Edits to a minibinder against a putative restriction endonuclease domain

The target was a putative restriction endonuclease domain-containing protein from Anaerolineae.

Target sequence: MFHTVERHSLEAFEKVISLPENVDKRFEYIAGEICEVPSNPLASQIAMLIGAMLTIFVRQHRLGHVTGSDSGYMVGGDRYAPDVAFISIEKHPDTLPYNIGYLPMPPDLAVEVVSPSDEPRQRSIKITNYLAAGTVVWMVYPLARELEVHAQGQRVRIYGVEDTLEGGDLLPGFEMAIKDIFPTDSEAAGA

Starting binder: MFQQFIDAFKRYQESWAKKQAEKELSEEDKEFNKEILKLFDKLLKKMKKQMEKQEKQMEAAQQ

Co-folded model of the target and the binder:
């Protein structure tokens, strides 16, 4: 089933995001569609925790840079703003620029925390384009309490609350217990 | 709910500290680890501020 959607040029996208009333907003350009990314408190907290863990590890091992949701990336012909991203020192050896909103390269890792407002079609497009650009994608599903790892040429790996995510070749030695990034039910002592 | 993210990050800090204690550290490594400890503190403060901000938003929505 097809949706009829309005398509815009990149020039139109750049004009929209430059409007003064849009200064506090986060936008993505997804296959011609201009998409404002809404806030979600739970998704924001999960992203903050993952970003903090990644920041510590990446800084300790001098692997590159970690950015939050305010930083965008050029991915193929699209413009994305992942909740958390990592760029290796090999891709970007210098400090990140102050004066641009979209880095002119894809990240090495993109972390996307799924929210109720996410459109499945747009999510599929983004994953496809990330992988084609060589980006590893962590798709985080708060309701299912699962994390999917998508990497070019590999089966999707699914991690649940009993698992520990390992960084693999991308982040050698990084570990993250999946149960730690999701809220627990308040079933305990209060009963 | 917010406190559990803080606690998870503190457990991450404890795990990090154990791994550092298992290593023979140069003086440069020891000095760099002081920077990492400051980064832990900075990130913890940011997470606590976000928690406070969201609590204020929840209180406002209950008017």
């Amino acid at each position: 089933m097809f949706h009829t959607v309005e398509r815009h040029s990149l020039e139109a996208f750049e004009k929209v995001i430059s409007l003064p009333e849009n200064v506090d907003k986060r936008f993505e350009y997804i296959a011609g569609e201009i998409c404002e990314v809404p806030s979600n408190p739970l998704a924001s907290q999960i992203a903050m925790l993952i970003g903090a863990m990644l920041t510590i590890f990446v800084r300790q091992h001098r692997l590159g840079h970690v950015t939050g949701s305010d930083s965008g990336y050029m991915v193929g012909g699209d413009r994305y703003a992942p909740d958390v991203a990592f760029i290796s020192i090999e891709k970007h050896p210098d400090t990140l620029p102050y004066n641009i909103g979209y880095l002119p390269m894809p990240p090495d890792l993109a972390v996307e925390v799924v929210s109720p407002s996410d459109e499945p079609r747009q999510r599929s497009i983004k994953i496809t384009n990330y992988l084609a650009a060589g980006t590893v994608v962590w798709m985080v599903y708060p309701l299912a309490r699962e994390l999917e790892v998508h990497a070019q040429g590999q089966r999707v790996r699914i991690y649940g609350v009993e698992d520990t995510l390992e960084g693999g070749d991308l982040l050698p030695g990084f570990e993250m217990a999946i149960k730690d990034i999701f809220p627990t039910d308040s079933e305990a002592a209060g009963a | 709910m917010f406190q559990q993210f803080i606690d998870a990050f503190k457990r991450y800090q404890e795990s990090w500290a154990k791994k550092q204690a298992e290593k023979e550290l140069s003086e440069e490594d020891k000095e760099f680890n002081k920077e990492i400890l400051k980064l832990f503190d900075k990130l913890l403060k940011k997470m606590k501020k976000q928690m406070e901000k969201q609590e204020k938003q929840m209180e406002a929505a209950q008017q």

All structures and binding changes described here were predicted by computation, and none was measured.

1. The edit Q54S gave a far poorer predicted binder. The binder's Q54, in its second helix, had rested against the target's P41 and Q45, hydrogen bonding to the backbone of the first and also to the second. Serine may have been too short to keep those bonds, and the model could not place the variant reliably.

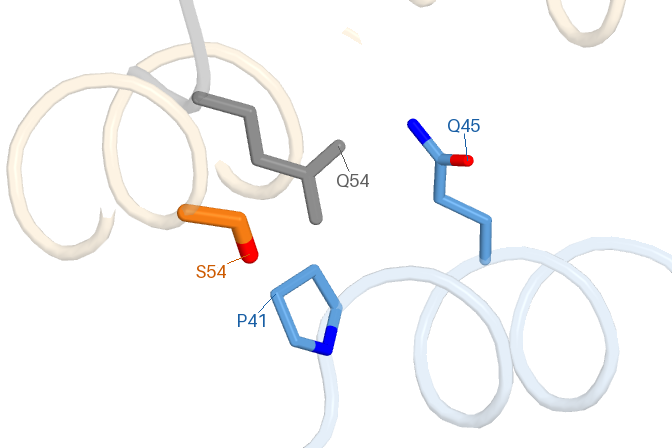
Q54S near the target's P41 and Q45, with the old side chain gray, the new one orange and target residues blue. Only one of the repeated predictions is pictured each time, with dashes for its possible hydrogen bonds; only those that persist from model to model count as bonds in the text.

2. With A8K and Y12V in the first helix, the variant was much less likely to bind, by the model. A8 had sat against the target's D180, while Y12 had covered the target's M53 and I56 and hydrogen bonded to the M53 backbone. Valine lacks tyrosine's ring and hydroxyl, and lysine may have crowded a close fit. No dependable complex emerged to distinguish these explanations.

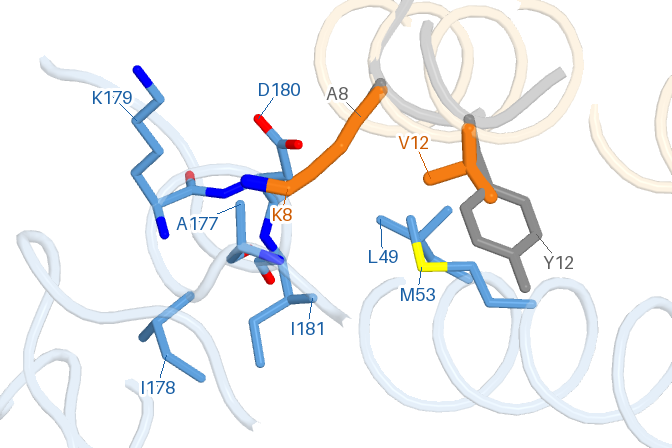
Y12V and A8K laid onto the earlier pose, near the target's L49, M53 and D180.

3. R11G, L39F and F40V together were far inferior by the score, and left the binding mode uncertain. R11 had formed a salt bridge with the target's D180. On the second helix, L39 had touched the target's T55, I56 and R59, with F40 also meeting I56. Losing the charge, loosening a helix with glycine or reshaping the hydrophobic face could each have contributed.

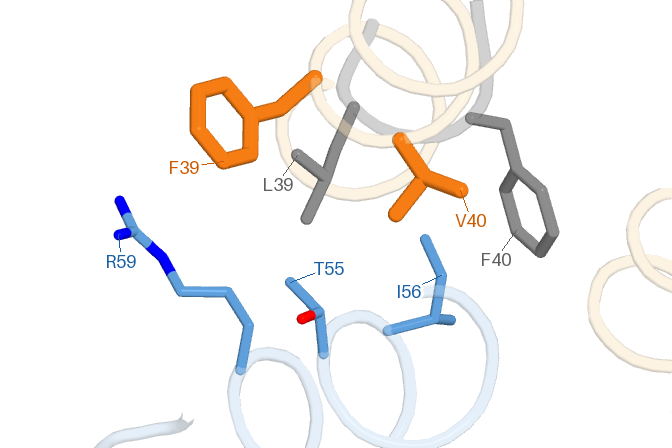
L39F and F40V laid onto the earlier pose, beside the target's T55, I56 and R59.

4. The Q20K variant was predicted to bind much worse, with no trustworthy placement. Q20, in the first helix, had only grazed the target's Q60, so its contacts did not explain so large a drop.

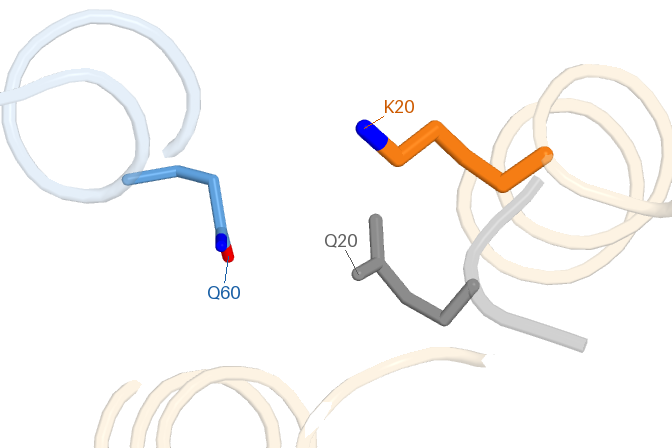
Q20K laid onto the earlier pose, near the target's Q60.

5. Combining F9Y, E35R and F40Y produced a far poorer predicted binder that the model could not position with confidence. F9 had nestled among the target's L49, A52, M53 and I56, and F40 against I56, while E35 had no lasting contact. Hydroxyls are costly to bury without a partner, which may have mattered, although the charge reversal was not tested separately.

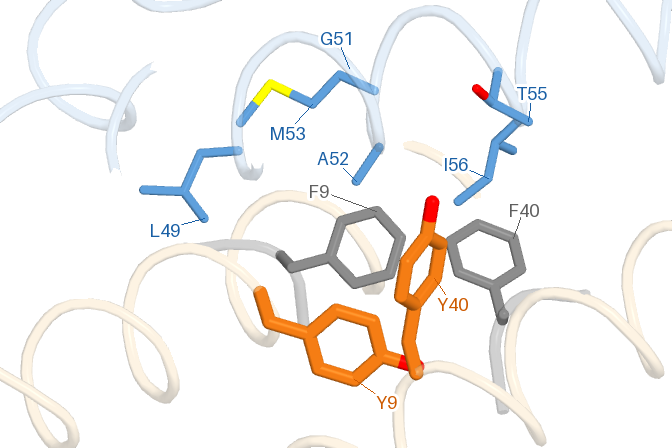
F9Y and F40Y with the target's L49, A52, M53 and I56.

6. M51A made the design much more likely to bind, by the model, and this variant became the baseline. M51, in the second helix, had made no persistent contact with the target, and alanine only brushed the target's Q45. That hardly accounted for the gain. Perhaps the small, helix-favoring residue steadied the helix or let it settle closer.

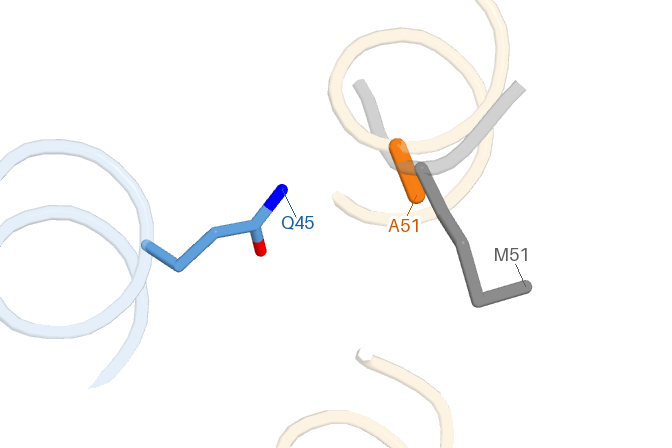
M51A near the target's Q45.

7. The variant with F5S and F32N was superior by the score, and both edits were carried forward. F5 had spread across the target's L42, Q45, I46, L49, I181 and F182, of which serine retained only L49. F32 had lain against the target's R59, Q60 and R62, whereas asparagine hydrogen bonded to the Q60 backbone, plausibly a better match for that polar patch. Elsewhere, the binder's F2, Q4 and W16 gained contacts with the target's M48, T184 and Q60 respectively, and its Q54 stopped packing on the target's P41 and Q45. Neither edit could take the credit alone.

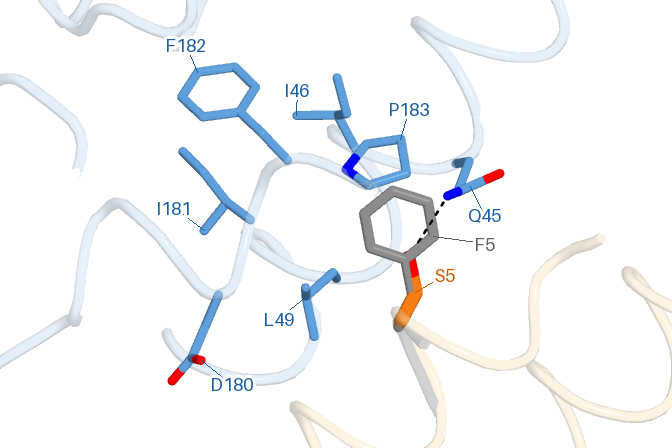
F5S with the target's Q45, I46, L49, I181 and F182.

8. Y12F, K19W and L39N left the design far less likely to bind, by the model, and without a reliable pose. Phenylalanine kept the ring at position 12 but lacked the hydroxyl to bond with the target's M53 backbone. Tryptophan could not replace K19's salt bridge to the target's E175, and asparagine brought a polar group where L39 had met the target's T55, I56 and R59. Any of these could have been responsible.

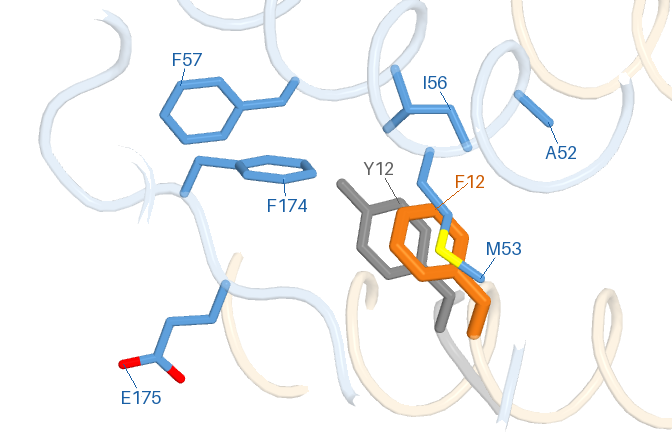
Y12F with the target's A52, M53, I56 and F57.

9. On its own, M47Q was predicted to bind far worse. M47, in the second helix, had leaned on the target's M48 and L49. Glutamine is similar in length but ends in a polar amide, so this patch probably needed a nonpolar partner. The variant's own contacts could not be modelled reliably.

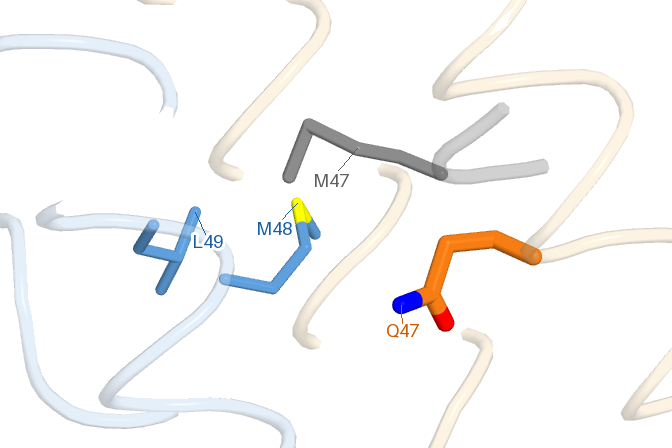
M47Q beside the target's M48 and L49.

10. F9H was much inferior by the score, and its placement was uncertain. Histidine offered a smaller, more polar ring to the hydrophobic surface formed by the target's L49, A52, M53 and I56. Together with the earlier variant containing F9Y, this suggested that the site disfavored polar atoms even on an aromatic ring.

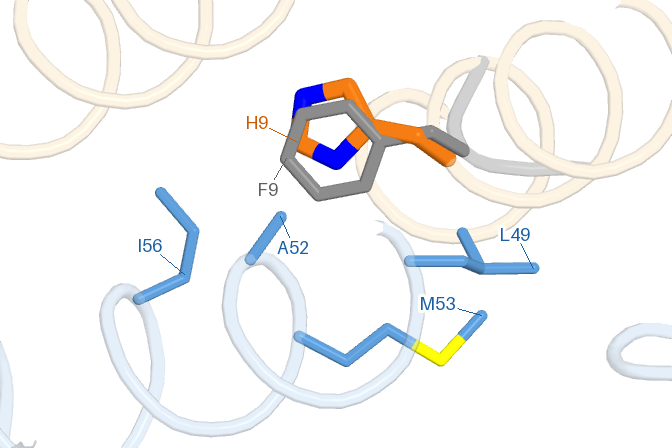
F9H laid onto the earlier pose, among the target's L49, A52, M53 and I56.

11. With S5F, Q13R and D29E, predicted binding was about the same, so the baseline stayed. The restored phenylalanine again reached the target's L42, Q45, I46 and I181 as well as L49, while positions 13 and 29 still made no stable contact. The binder's Q54 regained the target's P41, but its F2 and Q4 lost the target's M48 and T184. The broader contact at position 5 came with no net benefit.

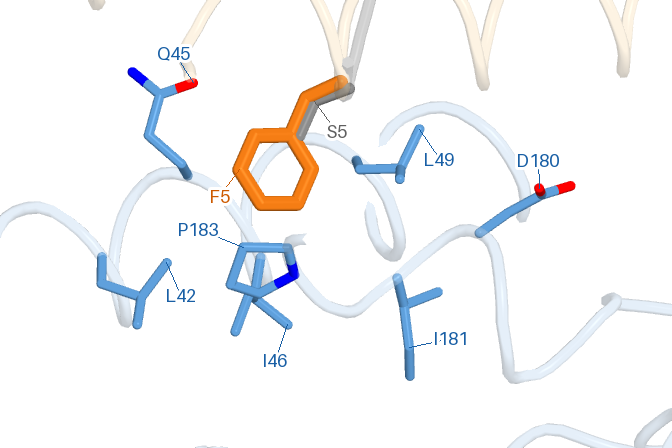
S5F with the target's L42, Q45, I46, L49 and I181.

12. L39F, F40L and Q50L yielded a much poorer predicted binder, with no convincing complex. The first two exchanged the shapes of the side chains meeting the target's I56, and the third removed an amide beside the target's M48. All the new residues were hydrophobic, which suggested that shape or polarity mattered beyond mere greasiness, though no edit was isolated.

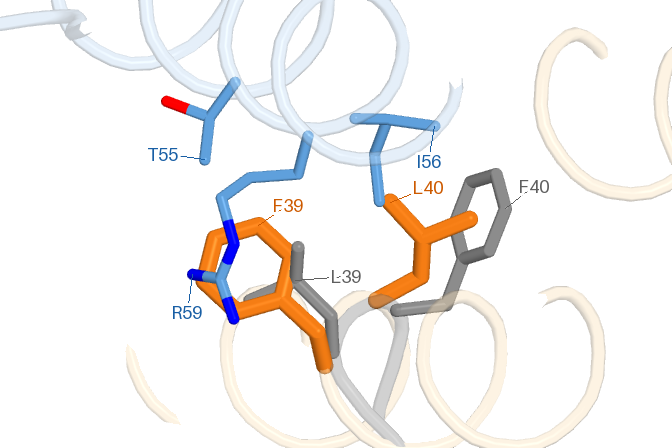
L39F and F40L laid onto the earlier pose, beside the target's T55, I56 and R59.

13. After F2K, E28M and I36V, the design was predicted to bind far worse and could not be placed securely. F2, in the N-terminal loop, had touched the target's Q45 and M48, and I36 its I56, R59 and Q60. E28 had only skimmed the target's R62. Losing the ring, shortening the isoleucine or removing an acid near that arginine might each have hurt.

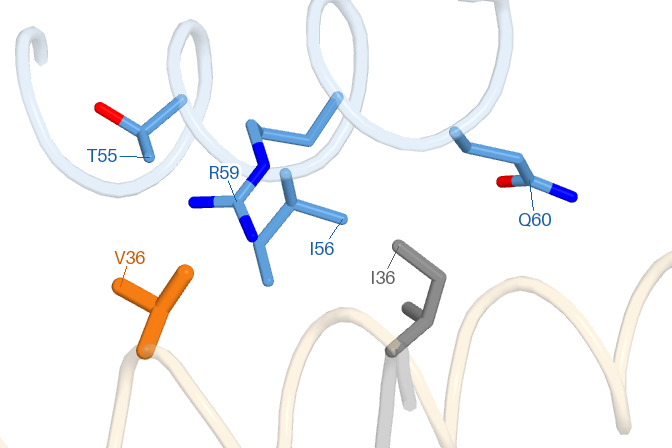
I36V laid onto the earlier pose, near the target's I56, R59 and Q60.

14. M47L, Q50N and Q54A together gave a better predicted binder, which became the baseline. Leucine kept the hydrophobic contact with the target's M48 and L49. Asparagine stayed against M48 and added hydrogen bonds to the target's S44 and Q45, while alanine rested on the target's P41, which Q54 had by then scarcely reached. The backbone at binder positions 47 and 51 also bonded to Q45, and the binder's M58 met P41. The binder's F2 shifted from the target's M48 to L42, and its K19 lost the salt bridge to the target's E175. The shorter side chains may jointly have seated the helix more snugly, and glutamine at 54 was evidently dispensable in this setting.

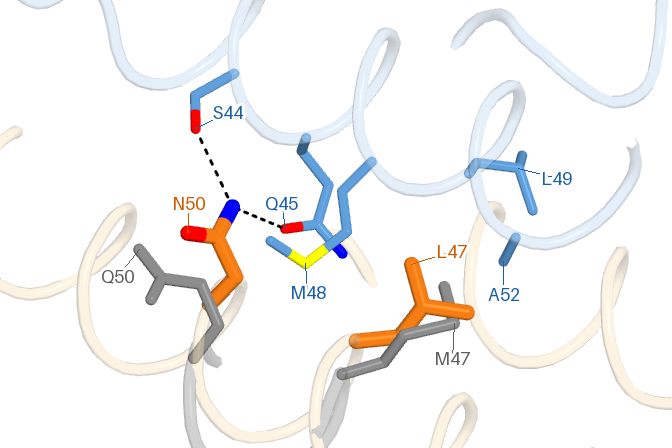
M47L and Q50N with the target's S44, Q45, M48 and L49.

15. F40I was inferior by the score. Isoleucine still touched the target's I56, but the binder's S5 and F9 lost the target's L49 and M53, and its N32 lost the bond to the target's Q60 backbone. New contacts from the binder's Q4 and W16 to the target's K179 backbone and I56 apparently did not compensate. The larger ring may have helped hold both helices in position.

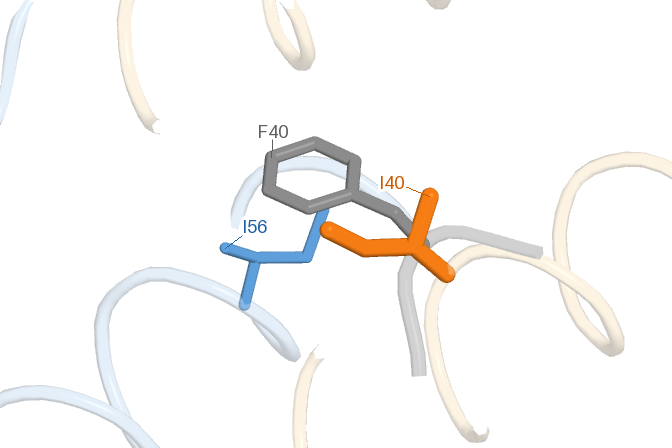
F40I beside the target's I56.

16. M1K left the design about as likely to bind, by the model, and was not kept. Either residue at the binder's N-terminus made only glancing contact with the target's E187, so the added charge found no firm partner. The binder's Q4 gained a bond to the target's K179 backbone, while its N32 lost the one to the target's Q60.

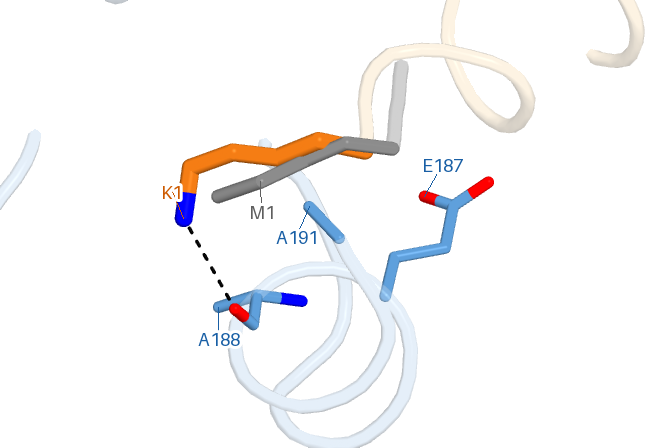
M1K near the target's E187, A188 and A191.

The best design came from variant 14 and carried F5S, F32N, M47L, Q50N, M51A and Q54A. It had a confidently modelled interface and was predicted to bind far better than the starting binder.

Final binder: MFQQSIDAFKRYQESWAKKQAEKELSEEDKENNKEILKLFDKLLKKLKKNAEKAEKQMEAAQQ

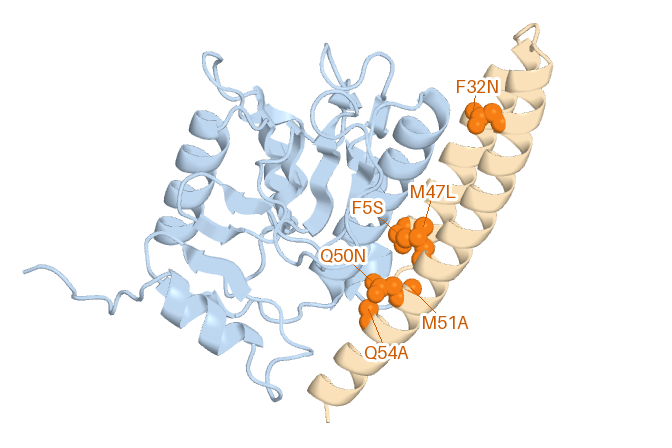
The whole final complex, with the target pale blue, the binder pale orange and side chains that differ from the start as orange spheres.

The predictions favored a well-fitted hydrophobic face against the target's helix from M48 to I56. Single edits supported phenylalanine at binder positions 9 and 40 and a nonpolar side chain at 47. The binder's Y12, I36, L39 and L43 completed that face, although the first three were changed only in combinations and L43 never was.

Around this core, the favored design used polar partners: R11 for the target's D180, E28 for its R62, W16, N32 and N33 for its Q60, and S5 and N50 for its Q45. Near the target's P41 and Q45, the model preferred alanine at binder position 51 and, as a group, shorter side chains at 47, 50 and 54. A large residue at 5 appeared optional. The predictions argued against polar replacements at 9 and 47, isoleucine at 40 and, in the starting design, serine at 54 and lysine at 20.